# Swaps in an antibody Fv against a transcriptional regulator

The target is a transcriptional regulator: MYLCISGFLRGVNVDDSLKFDLDLKESYNSRILQLLGHRSLNAMAEGEWLLTKEQVIEISKIIGESLPTDLDLFIGVLA

The starting Fv, with heavy (HC) and light (LC) chains each numbered sequentially: VH: QVQLVQSGAEVKKPGASVKVSCKAFGYTKGLRTSHWVRQAPGQGLEWVGWIYIHKDNTNYAQKFQGRVTMTRDTSISTAYMELSRLRSDDTAVYYCARNLPNKPGFYIWGQGTMVTVSS VL: DIQMTQSPSSVSASVGDRVTIACRASESIDNSLNWYQQRPGKAPQLLIYAADNLESGVPSRFSGSGSGTDFTLTINSLQPEDFATYYCQQSSVLPWTFGGGTKLEIK

In silico complex, binder last:
Amino acid sequence: MYLCISGFLRGVNVDDSLKFDLDLKESYNSRILQLLGHRSLNAMAEGEWLLTKEQVIEISKIIGESLPTDLDLFIGVLA
Amino acid sequence: QVQLVQSGAEVKKPGASVKVSCKAFGYTKGLRTSHWVRQAPGQGLEWVGWIYIHKDNTNYAQKFQGRVTMTRDTSISTAYMELSRLRSDDTAVYYCARNLPNKPGFYIWGQGTMVTVSS
Amino acid sequence: DIQMTQSPSSVSASVGDRVTIACRASESIDNSLNWYQQRPGKAPQLLIYAADNLESGVPSRFSGSGSGTDFTLTINSLQPEDFATYYCQQSSVLPWTFGGGTKLEIK
Repeated sequence: MYLCISGFLRGVNVDDSLKFDLDLKESYNSRILQLLGHRSLNAMAEGEWLLTKEQVIEISKIIGESLPTDLDLFIGVLA
Repeated sequence: QVQLVQSGAEVKKPGASVKVSCKAFGYTKGLRTSHWVRQAPGQGLEWVGWIYIHKDNTNYAQKFQGRVTMTRDTSISTAYMELSRLRSDDTAVYYCARNLPNKPGFYIWGQGTMVTVSS
Repeated sequence: DIQMTQSPSSVSASVGDRVTIACRASESIDNSLNWYQQRPGKAPQLLIYAADNLESGVPSRFSGSGSGTDFTLTINSLQPEDFATYYCQQSSVLPWTFGGGTKLEIK
């Protein structure tokens, strides 16, 4: 199982299509779980979790990549 | 508000396949995963698996691996579950379901599709 | 797989009664437990998520408690519309599993 970040337009918007999609390497799983406070990937897998601005900044540092700052970013579990 | 509308009831013979559709109406931001749950007559609920709506990423309960295939067509906001090599004990109502963002639990359910497998 | 055991399998009670339904997990699931109400011929409806969080629009007479392996759904001052089957569901470890259900009959 691995983590995936999905981005959508902010606010109430007629356009609800996916604008950003990034699959994360499994090597980041434990650090990101600890940052987010999820007990395990299995427990996290039932939900889709909106990232705060602080969490987006910290994940960007962990993965060494820029993340969009003008979208609502959700993180979830894929298999 | 999101609504899930499923295809109509099906009657099948053992060994056949069935494909159930689940169309989403309304605003679906953050509703990335479509789940399938079944309920045999007079029985409890059983999770079958999920599909990620935006690409082919699936996770099936081990019991259904090799017989279930979940697909989607995002142009019509529809998820599909196909179950092959049907047996009489596959007779059940099949539900599609989704979470709300930021919380566990299946808040949004389709109306269910009765699949009857009889010889 | 985590087995979920509900008790009782059925209960009869009067309007105004307090009813408790138990759910036990075969191993610790922390607070990763949801409760559903299913009326005859209808899809399940989420009542409570994460053990004790009441879903929006659910009457305050419903409450959940527990953590680890033992969980309880309580209905205070039972109403006629509460006639249904109730299911617990764990969301800690895939595959997610449901209890066998408790059928609530109102006299």

All structures and binding effects here are computed, and none is measured.

## LC W96Y

If the binder takes on LC W96Y, its engagement with the target is predicted to be impaired. The tryptophan, in CDR-L3, rests against target A45 and E46. Tyrosine stays against E46 and hydrogen-bonds to its backbone, but gives up A45, and the LC L94 backbone loses its bond to target N42. In these surroundings, the new bond apparently does not cover the losses. The starting design remains the parent.

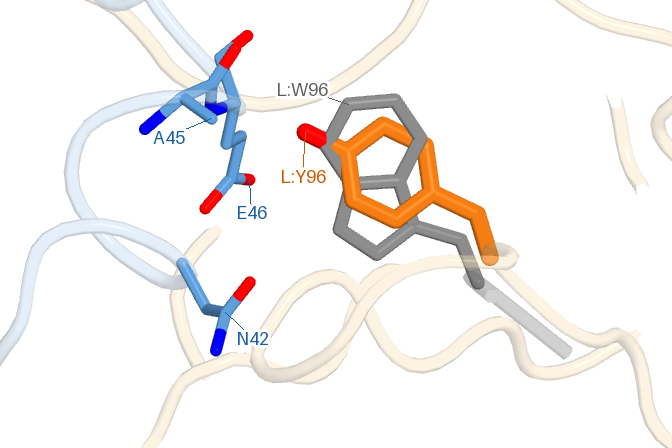
LC W96Y beside target N42, A45 and E46, with the old side chain gray, the new one orange and target residues blue. Only one of the repeated predictions is pictured each time, with dashes for its possible hydrogen bonds; the description keeps to bonds found in a majority of the models.

## LC L94D

Where LC L94D is made, predicted affinity slips. This CDR-L3 leucine bonds to target N42 through its backbone, whereas aspartate makes no lasting contact. The change also reaches CDR-H1, where HC K29 loses its salt bridge to target D72 and HC T28 its backbone bond to target D16, so the cost may not be purely local. The swap is dropped.

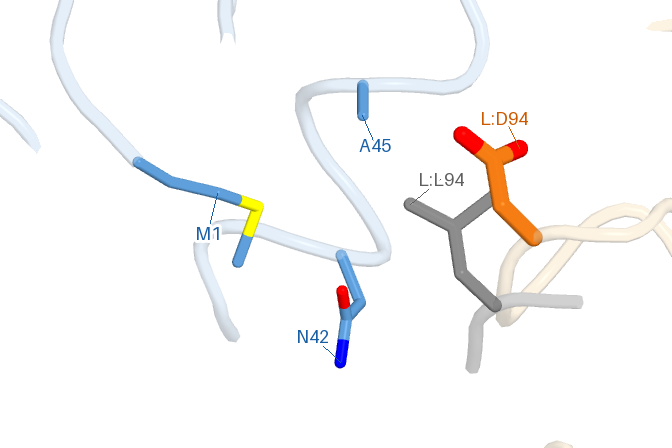
LC L94D with target M1, N42 and A45.

## HC G105A

Should HC G105A be made, recognition of the target is expected to deteriorate. The backbone of this CDR-H3 glycine hydrogen-bonds to target E46, which alanine only grazes. Glycine allows tight spacing and unusual backbone angles, so even an added methyl group may disturb the loop's approach. The parent keeps glycine.

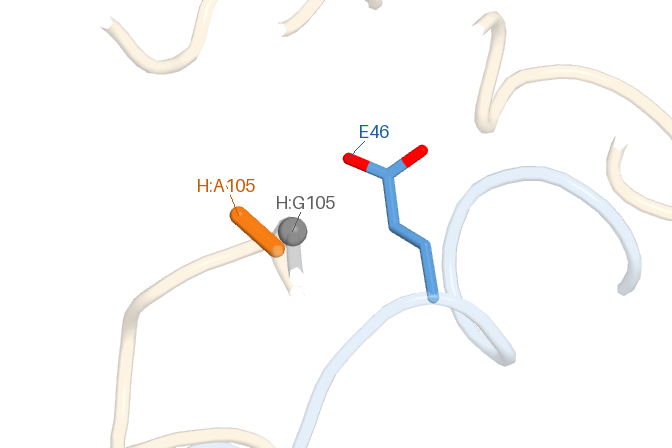
HC G105A next to target E46.

## HC Y52K

When you put HC Y52K into the binder, computed affinity rises. The CDR-H2 tyrosine hydrogen-bonds to target S6 and leans on L78. Lysine keeps the L78 contact and bonds to the target backbone at A45 and V77. This plausibly suits its construction: a flexible hydrocarbon stem can lie along a leucine while the amino tip reaches carbonyl oxygens.

The neighbors adjust too. HC H54 takes over the bond to target S6 and HC H35 engages target E46, although HC R32 loses its salt bridge to target E48. This variant becomes the parent.

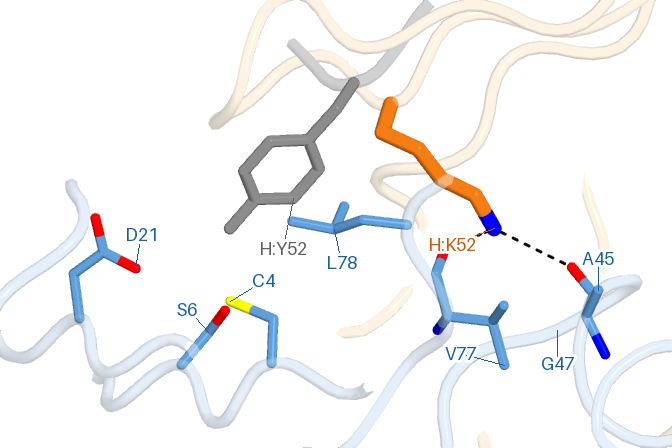
HC Y52K among target residues including S6, A45, V77 and L78.

## HC T28D + HC G30S + LC D30N

Engineered into the parent, HC T28D + HC G30S + LC D30N loosens modelled binding. In CDR-H1, T28 bonds to target D16 through both backbone and side chain. Aspartate loses that hold, perhaps because the two acids repel. HC position 30 only brushes target E48 and F74 with either residue. In CDR-L1, asparagine still lies against target R39 but lacks the charge for the old salt bridge. The cost cannot be assigned to one swap, and none is kept.

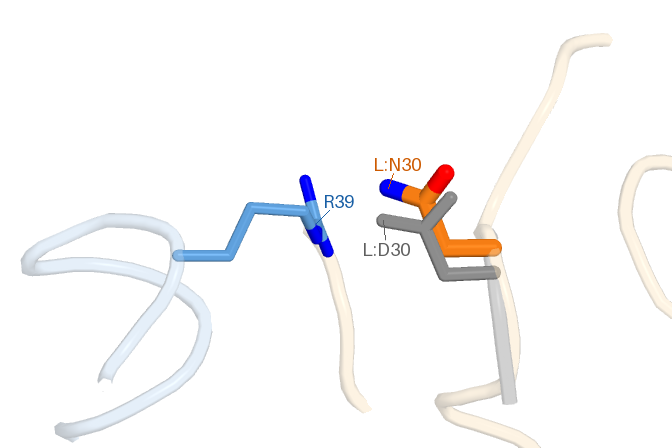
LC D30N beside target R39.

## HC N57F

If the binder takes on HC N57F, its engagement is expected to weaken. This CDR-H2 asparagine touches target L78 and hydrogen-bonds to the backbone of A79. Phenylalanine touches both residues, but its ring cannot supply that bond. HC W50 also loses target A45 and HC N59 loses target A79, suggesting that the ring fits at its neighbors' expense. Asparagine stays.

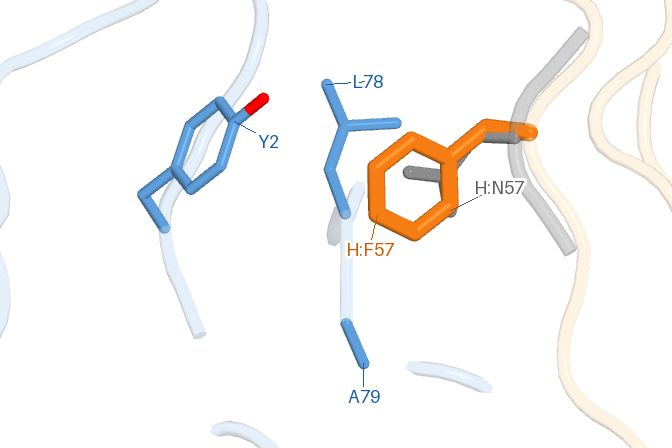
HC N57F with target Y2, L78 and A79.

## HC N102I

Where HC N102I is made, predicted affinity drops sharply. In CDR-H3, N102 pairs backbone to backbone with target E48, bonds to the backbone of L50, and sits against W49 and L50. Isoleucine keeps only glancing contact with the last two. Although those target side chains are hydrophobic, the site seems to need a polar partner for its backbone, a job for which branched, nonpolar isoleucine is poorly equipped. The parent is unchanged.

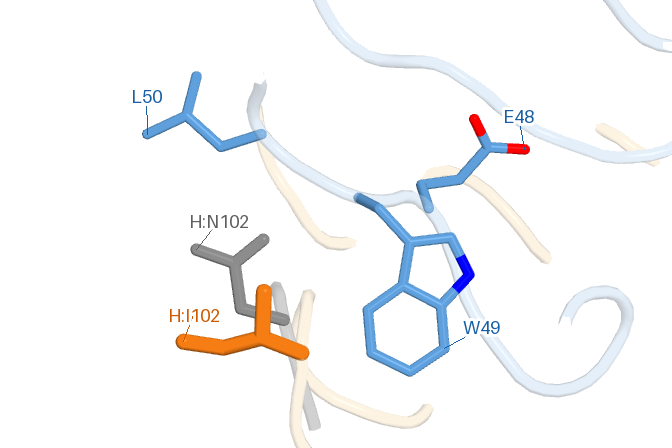
HC N102I alongside target E48, W49 and L50.

## HC K103V

Should HC K103V be made, recognition is predicted to continue essentially unaltered. This CDR-H3 lysine only skims target W49, and valine has no stable contact, so there is probably little to lose. Elsewhere, gains and losses appear to balance: HC K52, for example, trades its bond to target A45 for a salt bridge with target E48. The swap is not carried forward.

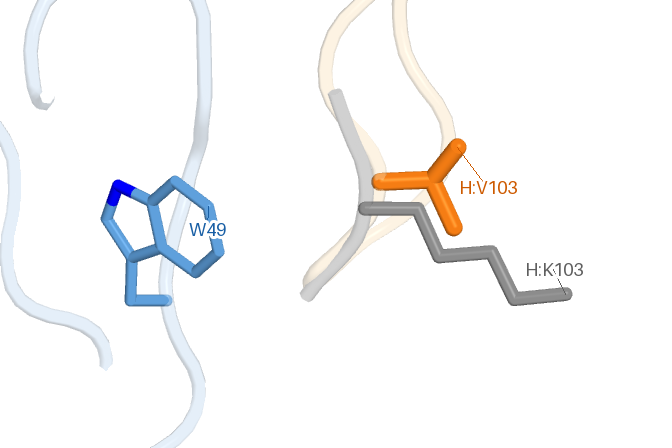
HC K103V near target W49.

## HC K52Y + HC P101A + LC W96L

When you put HC K52Y + HC P101A + LC W96L into the binder, computed affinity falls steeply. The swaps remove the lysine that bonds to target A45 and V77, a CDR-H3 proline near target E48 and F74, and the ring against target A45 and E46. The variant cannot be placed reliably on the target, so there are no new contacts to interpret. All three swaps are discarded.

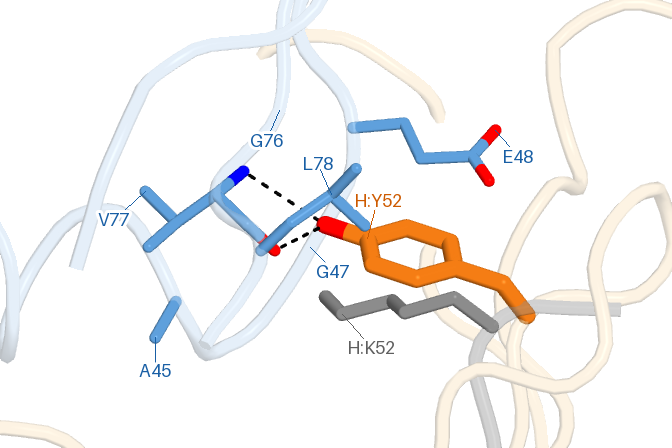
HC K52Y with target residues including A45, E48, V77 and L78.

## HC K52Y + HC P104K + HC G105N

Engineered into the parent, HC K52Y + HC P104K + HC G105N greatly loosens predicted binding. Tyrosine keeps target L78 but loses lysine's bonds to the target backbone. In CDR-H3, K104 forms a salt bridge with target E46, which proline hardly reached, and N105 bonds to E46 through its side chain as well as its backbone.

However, the binder shifts on the target, HC H35 loses target E46, and HC T33 loses a bond to target E48. Replacing a proline and a glycine may reshape the loop, though that cannot be separated from the reversion at HC 52. The parent stands.

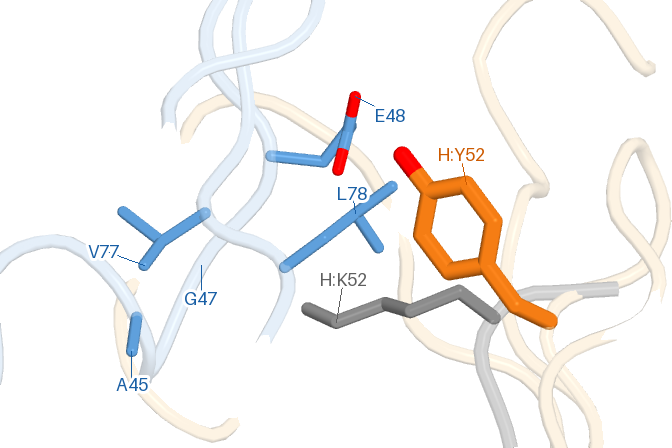
HC K52Y amid target A45, G47, E48, V77 and L78.

## LC S92D + LC L94E + LC W96N

If the binder takes on LC S92D + LC L94E + LC W96N, its engagement is predicted to be enhanced. All three lie in CDR-L3. Serine's hydrogen bonds to target R39 and A43 give way to an aspartate salt bridge with R39. LC E94 loses the backbone bond to target N42, and LC N96 scarcely reaches target E46. Meanwhile HC W50 gains contact with target L78 and A79.

The charge pair and this repacking might outweigh the losses, but the contacts do not establish which swap helps. All three enter the new parent.

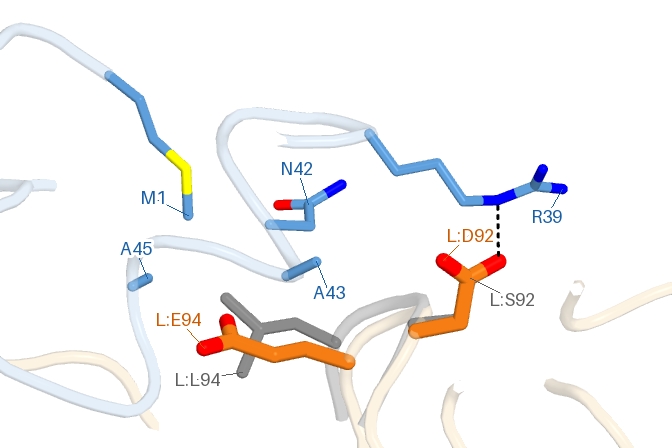
LC S92D and LC L94E with target M1, R39, N42, A43 and A45.

## LC N96Y

Where LC N96Y is made, modelled affinity climbs. Tyrosine spans the gap that asparagine leaves, lying against target E46 and hydrogen-bonding to the backbones of N42 and E46. This variant becomes the parent.

The same residue fared worse in the first variant, but there it replaced tryptophan, had different neighbors at LC 92 and 94, and made no bond to target N42. Its value presumably depends on both what it replaces and the loop around it.

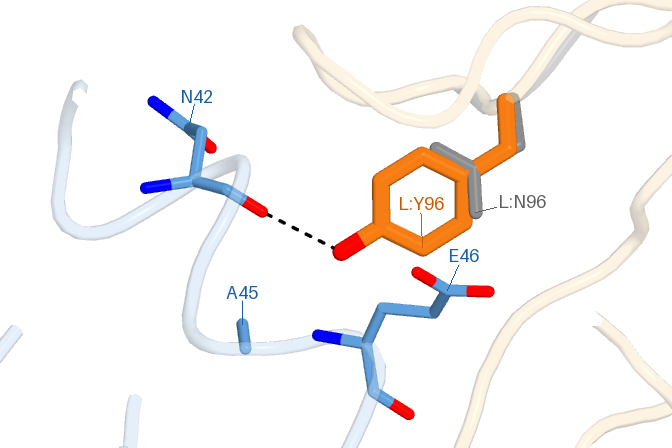
LC N96Y beside target N42, A45 and E46.

## LC D92S

Should LC D92S be made, recognition is expected to remain about the same. Serine replaces the salt bridge to target R39 with a hydrogen bond and keeps the backbone pairing with target A43, which the parent has regained. LC D30 picks up a salt bridge to R39, possibly compensating. The aspartate at LC 92 thus looks dispensable here, though the parent retains it.

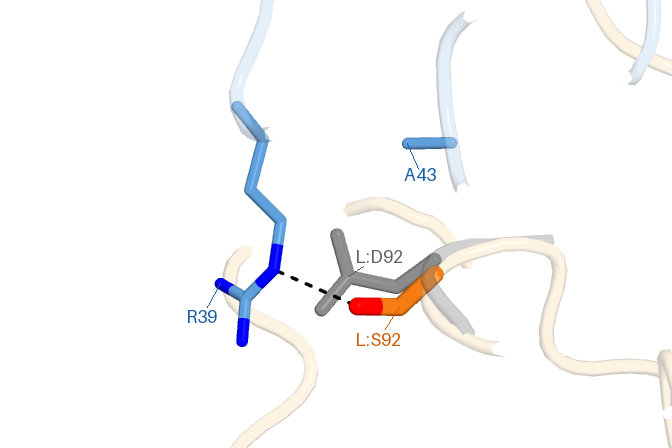
LC D92S with target R39 and A43.

## LC D30S

When you put LC D30S into the binder, predicted affinity holds. Both residues rest against target R39, and no other contact changes. With LC D92 supplying the salt bridge, a second acid in CDR-L1 is probably redundant. The parent stays as it is.

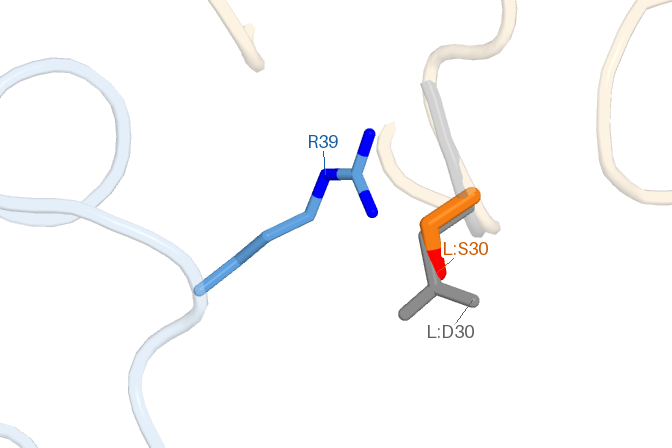
LC D30S next to target R39.

## HC N99Y

Engineered into the parent, HC N99Y loosens computed binding severely. Like the CDR-H3 asparagine, tyrosine touches and hydrogen-bonds to target E46, and it adds contact with G47. But HC G105 and HC F106 lose their hold on target E46, and HC P104 leaves target W49. The likely explanation is that the larger ring pushes the rest of the loop away. Asparagine is retained.

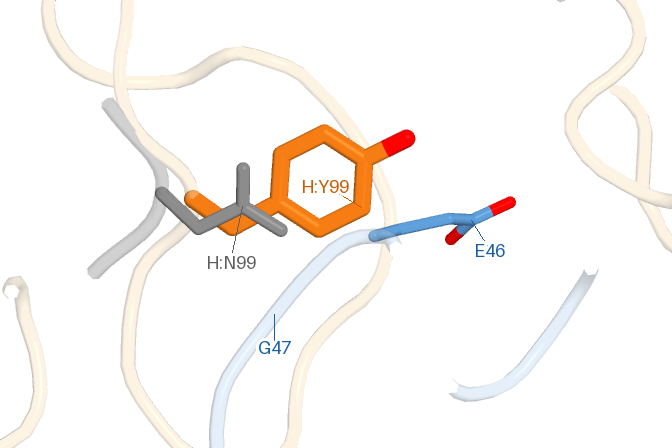
HC N99Y against target E46 and G47.

## HC Y27F + HC K52H + HC K103I

If the binder takes on HC Y27F + HC K52H + HC K103I, its engagement is predicted to be badly impaired. In CDR-H1, Y27 lies along target N13, V14 and D16, while phenylalanine, lacking only the hydroxyl, just brushes that loop. Histidine keeps target L78 but loses lysine's bond to A45, and HC 103 remains marginal. HC T28 and HC R32 also lose bonds to target D16. The first two swaps are the likelier causes, since valine was tolerated at HC 103, but neither is isolated. None is kept.

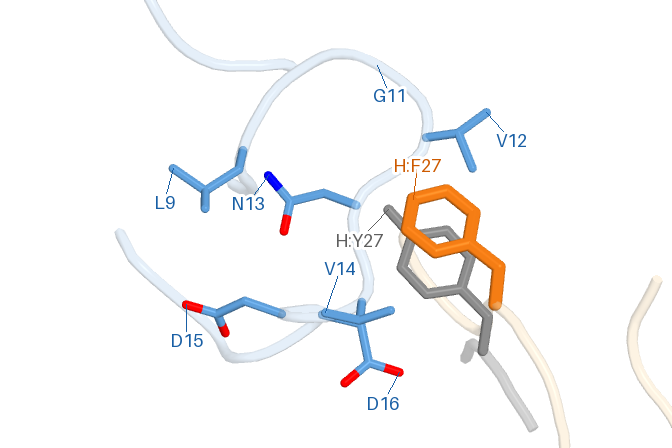
HC Y27F near target residues including G11, N13, V14 and D16.

## HC G26P

Where HC G26P is made, predicted affinity is preserved. This CDR-H1 glycine is only just within reach of target D16, and proline makes no consistent contact. HC Y27 loses target N13 while the HC L31 backbone gains a bond to target E48, apparently an even trade. The parent keeps glycine.

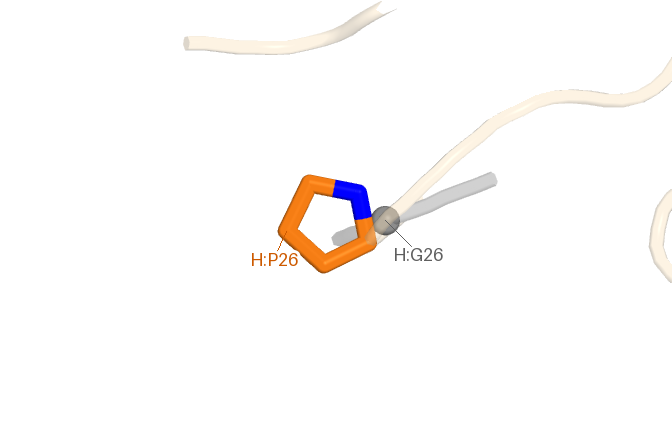
HC G26P, with no target residue close enough to be drawn.

## The final design and what the target wants

The best design carries HC Y52K + LC S92D + LC L94E + LC W96Y and is predicted to bind far better than the start: VH: QVQLVQSGAEVKKPGASVKVSCKAFGYTKGLRTSHWVRQAPGQGLEWVGWIKIHKDNTNYAQKFQGRVTMTRDTSISTAYMELSRLRSDDTAVYYCARNLPNKPGFYIWGQGTMVTVSS VL: DIQMTQSPSSVSASVGDRVTIACRASESIDNSLNWYQQRPGKAPQLLIYAADNLESGVPSRFSGSGSGTDFTLTINSLQPEDFATYYCQQSDVEPYTFGGGTKLEIK

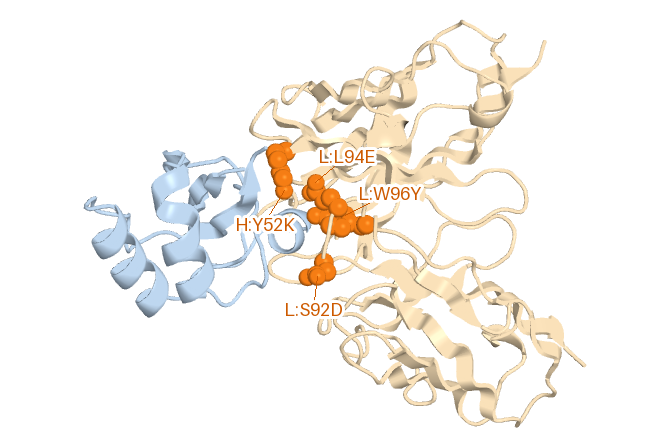
The final complex, with the target pale blue, the binder pale orange and side chains that differ from the start as orange spheres.

The predictions favor side chains that hydrogen-bond to the target's exposed backbone while fitting against its surface. That means lysine at HC 52 for target A45, asparagine at HC 57 for target A79, and asparagine at HC 102 for target L50. With the altered CDR-L3, it also means tyrosine at LC 96 for target N42 and E46.

Around target E46, they favor compact residues in CDR-H3, namely HC N99 and HC G105. Target R39 appears content with one acidic partner, at LC 30 or LC 92. HC Y27 and HC T28 seem worth keeping against target D16, although they were changed only in combinations, and the separate contribution of LC E94 is unknown. HC 26 and HC 103 each tolerate a swap without benefit.

The predictions argue against replacing the backbone-binding asparagines with hydrophobic residues, adding bulk at HC 99 or HC 105, and gaining a local contact at the cost of those its neighbors already make.